Target, an S24 family peptidase from Betaproteobacteria (possibly one domain of it): MMTEAVDPFSLGDGFETLTTDLDLSGGAFGLIIKGLSMSPEFKEGDKVIIDPAVAPHPGDFVVAKNTEEEATFKKYRPRGTSERGEMIFELVPLNDDFATLHSERDHLHIIGVMVEHRKYRRR

Starting nanobody (VHH): QVQLQESGGGLVQAGGSLRLSCAASGSTDGITIMGWYRQAPGKQRELVAHSITRNLGLYADSVKGRFTISRDNAKNTVYLQMNSLKPEDTAVYYCNAQKETSSGGSTEYWGQGTQVTVSS

Computed backbone of the complex, before any changes:
């Protein structure tokens, strides 16, 4: 069970209109940031565009889920491969008050890689 | 690899409801996202809904409040409940599944589609 991963990082509603200069796959989608684990760089209400077709590289930001169907948005840190060829990685919060998640211990599956971060003026 | 079987399409009058189902079979370990797209004649295929997790669904603006996606992970099945149907919802509806690869990206799989026709 992933106890630190249950901090407030549930992702909000996506958004339909994707206007970007980026060349997105047909499966790309937008999500709204919730919670503080990626503070201060990502604030609640910020929007991110996620592309499932993109393979993650070190330092990318990714959306992942665990077996409890909890979703999280974190920085990707690869750690090699298992004996069976599966990726080993950590998911690192930018907010030091939150714990790093581990792919094998926390049963993480990457959903997609952030390809755009949209900050919206509040108020 | 992964085979997707849609069902539940048909002809319905405006204001009516339909429920689409899509069952995944084959090598289903690693499926992360399941969802629905649609394509009307002469138009490009468009996203209708994604089930990102069992508890997180995303919807096109044109269907929000009328369509609900749900998912039964034990059966590798995704559902689309379509209420308050309008003629502009007429399209072939395609099931889509994303399966993680060893490199961390995903591979898409598509169903053959099911026709939904909404008459006035």

The site combined target strand residues F29, K65, E69, H109 and I111 with loops around G27 and P52. Nanobody residues I33, H50, I52 and L58 gathered around target F29, the CDR2 residues T53 and R54 met target E69, and CDR3 reached target P52 and H109. Numbering is sequential along each chain and follows no antibody scheme. All structures were computed rather than measured, so every effect on binding is a prediction.

## Step 1: L56V, G105S

With L56V in CDR2 and G105S in CDR3, the design ranked worse than the start, which remained the running best. The shorter V56 lost the leucine's contact with target L11. S105 rested against target A53 and A55, a loop that glycine had only grazed. Elsewhere, binder I33, H50 and I52 lost their packing with target P52, G27 and I111, respectively, and these losses may have outweighed the gain.

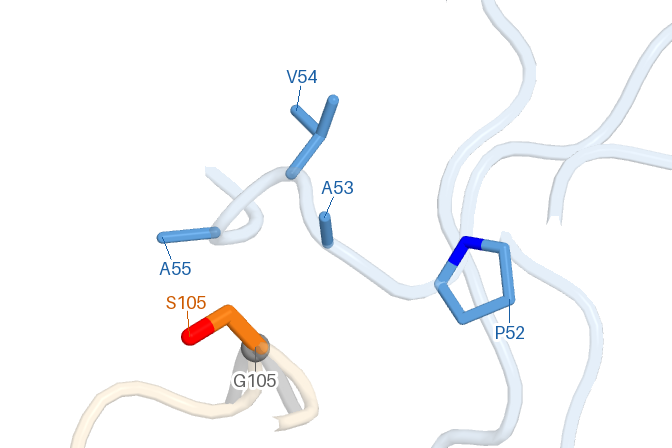
G105S is shown beside target P52, A53, V54 and A55, with the old residue gray, the new one orange and the target's residues blue. The close-ups each come from a single predicted structure, whose polar contacts are dashed; the text follows the consensus of the predictions, so the two can differ.

## Step 2: N55S, Q98H

Pairing N55S in CDR2 with Q98H in CDR3 ranked better and gave a new running best. N55 had only brushed target E69, and S55 made no lasting contact. H98 lay against target P52 as glutamine had, while binder S106 stopped packing there but kept its hydrogen bonds. A flat imidazole may suit the proline ring, but the contacts did not clearly explain the improvement.

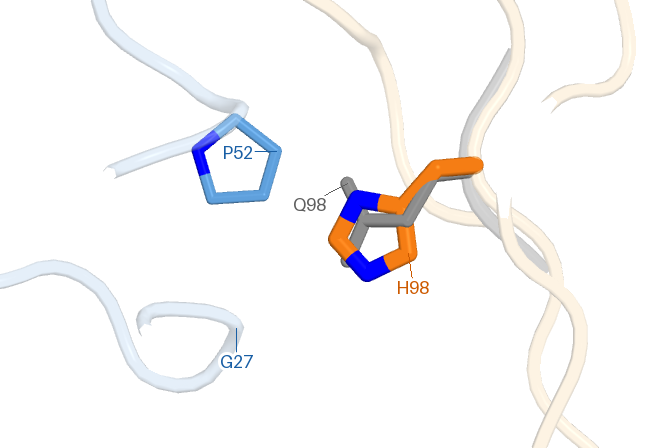
Q98H is shown with target G27 and P52.

## Step 3: I31W, T32W, Y59N

The replacements I31W and T32W in CDR1, with Y59N in CDR2, ranked far lower and were dropped. Of the original residues, only T32 had engaged the target steadily, through a backbone hydrogen bond to K65. The variant could not be placed reliably. Two adjacent tryptophans may have been too bulky for the loop to keep its shape.

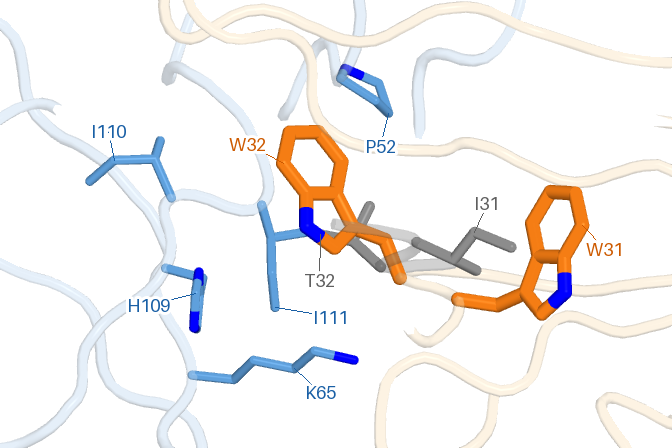
T32W and I31W appear with target P52, K65, H109, I110 and I111.

## Step 4: I52Y, S102L

Combining I52Y in CDR2 with S102L in CDR3 ranked far worse, leaving the running best unchanged. Binder I52 had nestled against target F29 and I111 and made a backbone hydrogen bond to K65, whereas S102 had scarcely reached target G85 and M87. No dependable binding mode emerged. Tyrosine may have overfilled the hydrophobic spot, although its effect was not isolated.

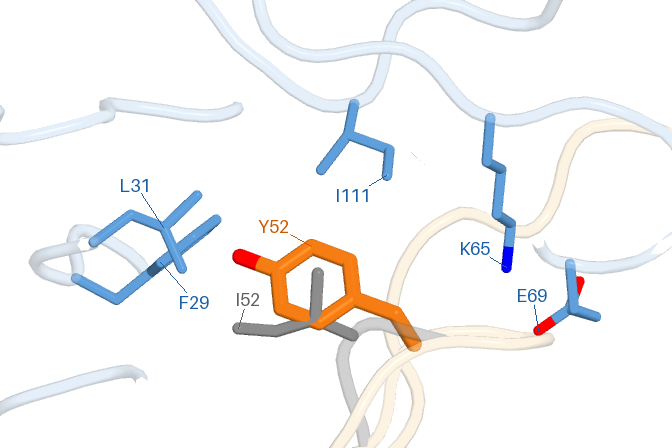
I52Y is laid onto the earlier design's pose, among target F29, L31, K65, E69 and I111.

## Step 5: T53E, R54K, S106F

A variant carrying T53E and R54K in CDR2 and S106F in CDR3 ranked far lower and was not kept. T53 had touched target K65 and E69, R54 had also engaged E69, and S106 had hydrogen-bonded to the backbone of target P52. The new contacts were uncertain. Glutamate could have been repelled by target E69, and phenylalanine put a large ring where a small hydroxyl had fitted.

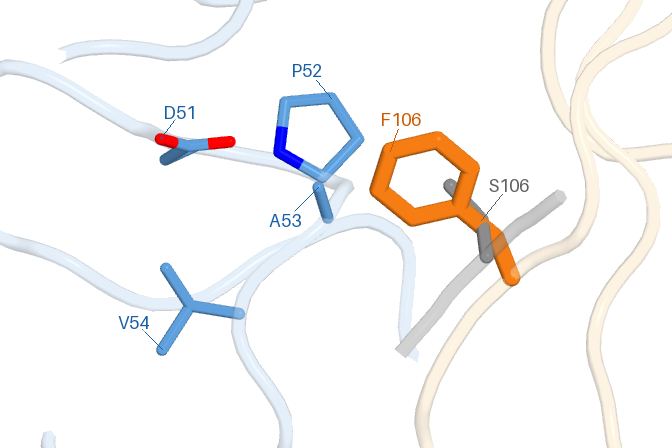
S106F is superimposed on the earlier pose beside target D51, P52, A53 and V54.

## Step 6: I52K, E100Y, S102I

Together, I52K in CDR2 and the CDR3 replacements E100Y and S102I ranked far worse and were discarded. The modelled complex was too uncertain to read. In the previous arrangement, lysine would have brought a charge against the nonpolar target residues F29 and I111, a plausible cost. The glutamate that had hydrogen-bonded to target H109 was also gone, while S102 had had little contact to lose.

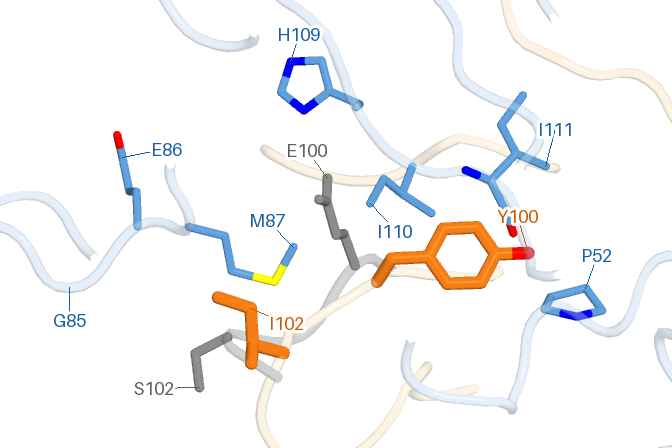
S102I and E100Y are overlaid on the earlier pose, with target residues including E86, M87, H109 and I110.

## Step 7: T32S, L58I, G105N

One replacement in each CDR, T32S, L58I and G105N, produced a design that ranked lower, so the running best stood. S32 preserved the backbone hydrogen bond to target K65. I58 held on to target F29 but lost G14, and N105 settled against target A55. Binder H50 exchanged packing on target G27 for a hydrogen bond to its backbone, and E100 gained one to the backbone of target I110. These mixed changes offered no clear reason for the decline.

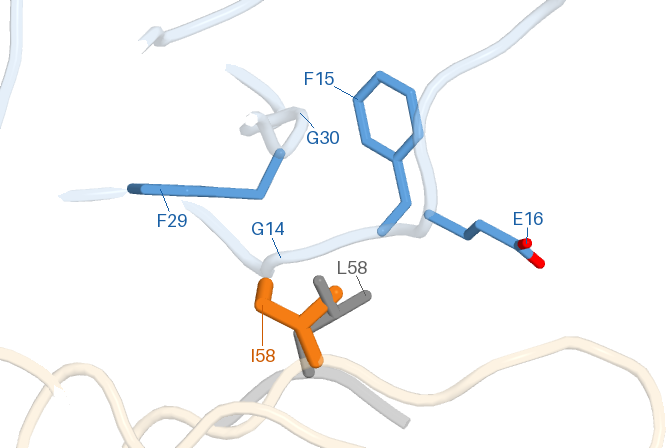
L58I is shown with target G14, F15, E16, F29 and G30.

## Step 8: L56P, Y59K, S103Y

With L56P and Y59K in CDR2 and S103Y in CDR3, the nanobody ranked far worse and was set aside. L56 had only skimmed target L11–G14 and L31, S103 had grazed target A55, P56 and M87, and Y59 had no steady partner. Lost contacts therefore explained little, and the variant had no reliable placement. Proline may have distorted the CDR2 backbone.

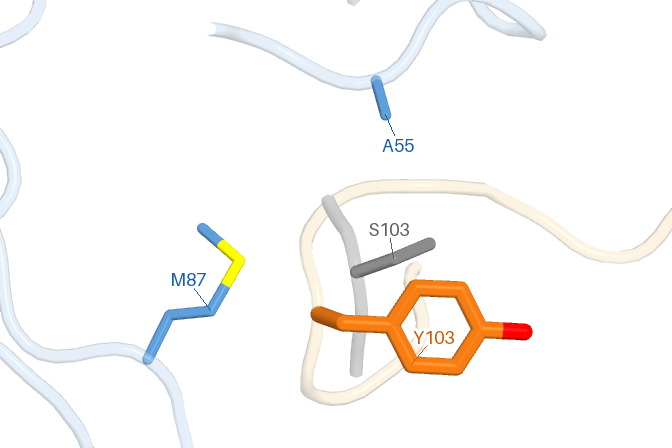
S103Y is placed on the earlier pose near target A55 and M87.

## Step 9: L56Q, E100L, S103N

The set L56Q, E100L and S103N ranked far lower than the running best and was not carried forward. L56 and S103 had been marginal at the interface, but E100 had both packed against and hydrogen-bonded to target H109. A leucine side chain cannot make that bond, which may have contributed, although no trustworthy complex was available to show it.

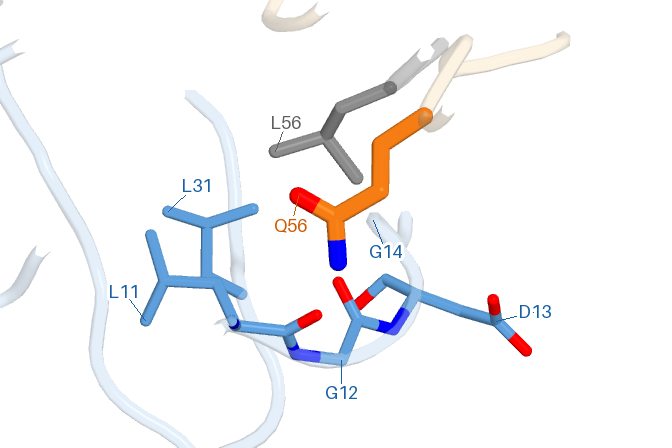
L56Q is overlaid on the earlier pose beside target L11, G12, D13, G14 and L31.

## Step 10: G57T, E100R, G104L

Adding G57T in CDR2 and E100R and G104L in CDR3 gave a design that ranked higher and became the running best. R100 gave up target H109, instead hydrogen-bonding to the target backbone at P52, V54, I110 and I111 and leaning on I110. Arginine's length and multiple donors suit such a cluster of carbonyls. Where glycine had made only glancing contact, L104 covered a hydrophobic patch formed by target P56, Y76, M87 and F89.

Nearby, binder S102 gained packing with target E86 and a backbone-to-backbone hydrogen bond with M87. Binder S106 lost its equivalent bond with target P52 but came to rest on A53. T57 hardly reached target P8, so the CDR3 pair seemed the likelier source of the gain, though no replacement was tested alone.

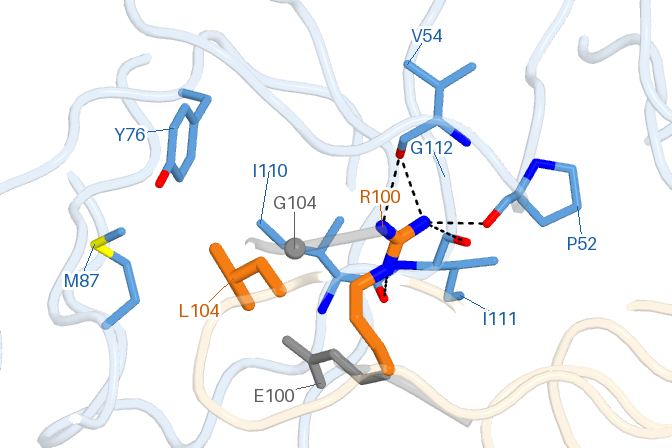
E100R and G104L appear with target P52, V54, Y76, M87, I110, I111 and G112.

## Step 11: T57L, R100V

T57L with R100V ranked worse, so T57 and R100 were retained. Valine, short and without side-chain donors, lost the arginine's hydrogen bonds and only brushed target I110. The nanobody shifted, bringing its L56 and the backbone of L57 to target T17. Meanwhile S102 let go of target E86 and M87, and L104 of target P56. This suggested that R100 had helped anchor CDR3.

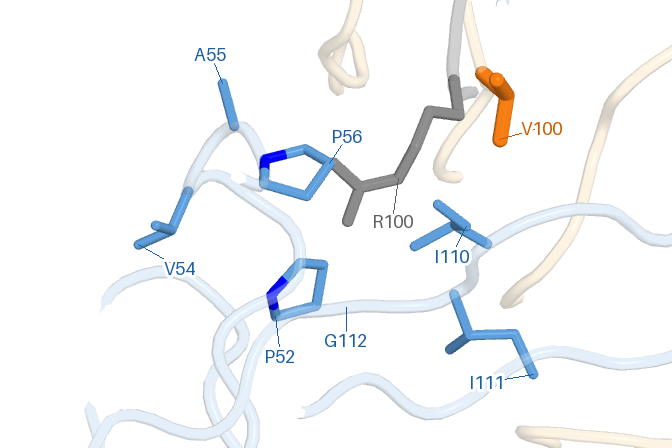
R100V is shown with target residues including P52, V54, I110 and I111.

## Step 12: L56R, S106F

The design bearing L56R and S106F ranked far lower, and neither replacement was kept. L56 had by now lain against target V6 and P8, while S106 had touched target A53 and hydrogen-bonded to the P52 backbone. As with the earlier S106F variant, no convincing complex formed, consistent with limited room at binder position 106. Placing arginine at a nonpolar contact could also have been costly.

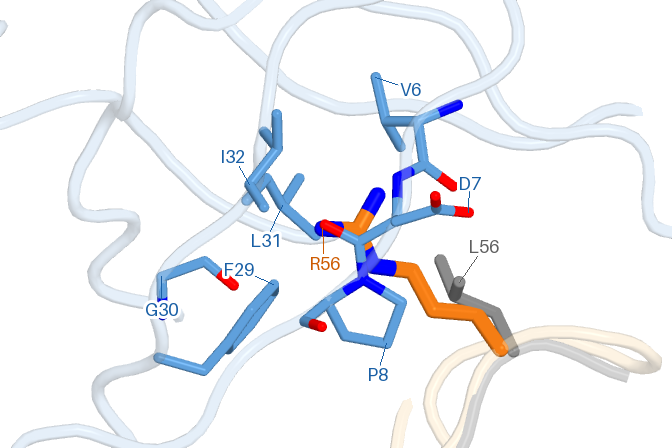
L56R is laid onto the earlier pose, with target residues including V6, D7, P8 and F29.

## Step 13: L58N, K99Y, S106A

L58N in CDR2, joined by K99Y and S106A in CDR3, ranked better, and all three entered the running best. L58 had packed against target P8, S10 and F29, whereas N58 only skirted F9, S10 and F29. Neither lysine nor tyrosine at binder position 99 contacted the target steadily. A106 stayed against target A53 but lost the hydrogen bond to P52. The contacts did not account for the improvement.

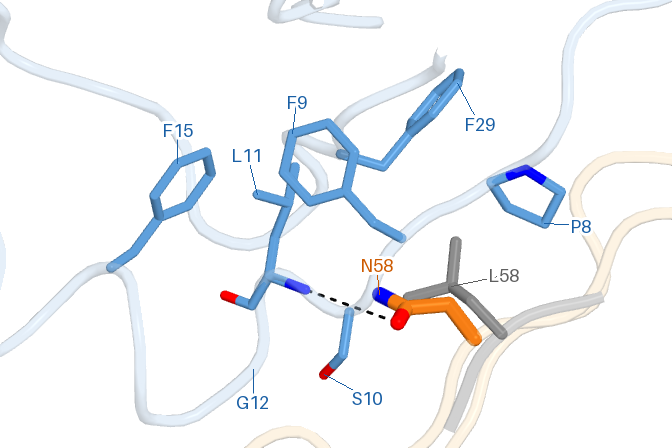
L58N is shown with target residues including P8, F9, S10 and F29.

## Step 14: I52V, S102D

After the replacements I52V and S102D, the design ranked far worse and was dropped. V52 kept the contacts with target F29 and I111, and both it and binder T32 gained backbone hydrogen bonds to target K65. D102 retained the serine's contacts with target E86 and M87 but set a negative charge close to that of E86. Repulsion was a plausible cause, though the smaller valine could not be excluded.

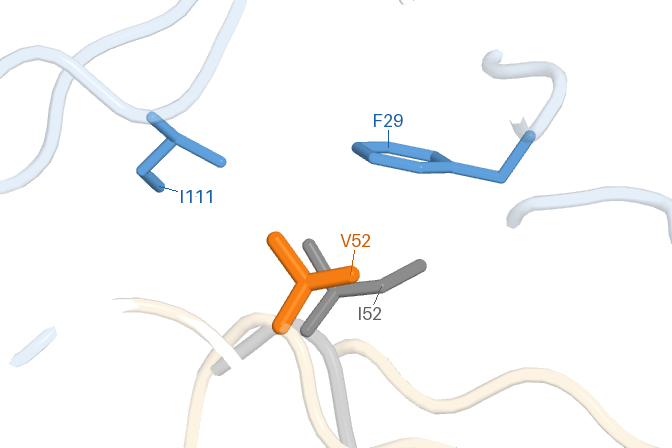
I52V is shown beside target F29 and I111.

## Step 15: T53R, S102D, A106P

The combination of T53R, S102D and A106P ranked far lower and did not displace the running best. Its position on the target was unresolved. Judging from the previous contacts, R53 would have faced the positive target K65, and D102 the negative target E86. Proline may also have strained CDR3 where alanine had met target A53.

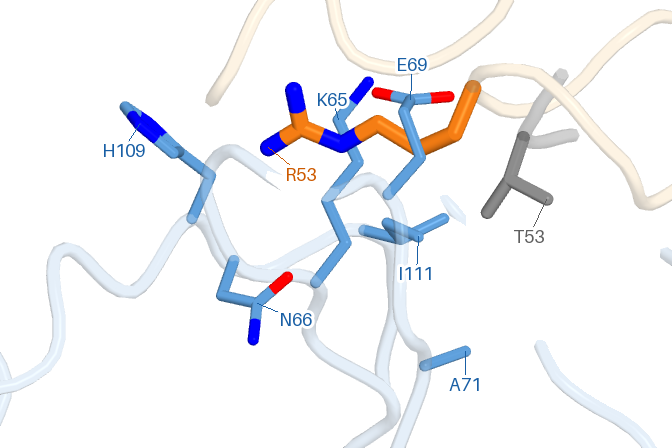
T53R is superimposed on the earlier pose, with target residues including K65, N66 and E69.

## The final design and the target's preferences

The best design overall came from step 13: QVQLQESGGGLVQAGGSLRLSCAASGSTDGITIMGWYRQAPGKQRELVAHSITRSLTNYADSVKGRFTISRDNAKNTVYLQMNSLKPEDTAVYYCNAHYRTSSLGATEYWGQGTQVTVSS

It carried N55S, G57T, L58N, Q98H, K99Y, E100R, G104L and S106A. It ranked far better than the start, and its interface was predicted with confidence.

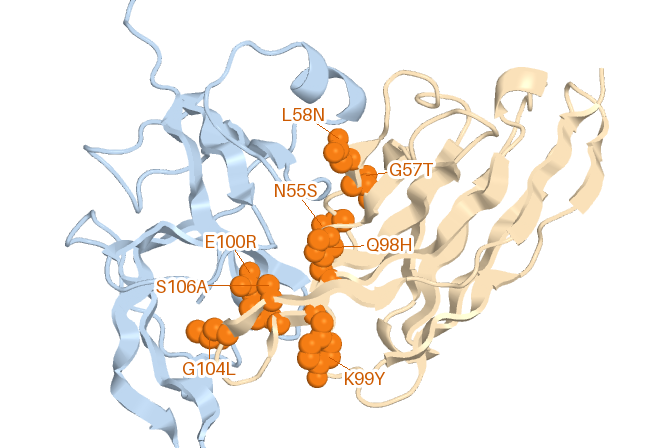
The whole final complex is shown with the target pale blue, the binder pale orange and the side chains that differ from the start as orange spheres.

The predictions favored a binder that covered two hydrophobic patches. At the first, binder I33 and I52 packed against target F29 and I111, with H50 also on F29 and H98 on the nearby target P52. At the second, binder L104 met target P56, Y76, M87, F89 and I110. A long hydrogen-bond donor, R100, tied CDR3 to the target backbone. Small, uncharged binder residues suited position 102 beside target E86 and M87, position 106 against target A53, and position 53 against target K65. Hydrogen bonds from the binder's R54 backbone and framework N73 to target E69, and from framework Y37 to target G26, completed the interface.

The predictions disfavored designs with an aromatic or charged residue at binder position 52, a hydrophobic one at 100, an acidic or larger nonpolar one at 102, a charge at 53, or phenylalanine or proline at 106. Every variant that replaced binder L56 also ranked lower. Because all replacements were made in groups, these position-by-position preferences remain inferences.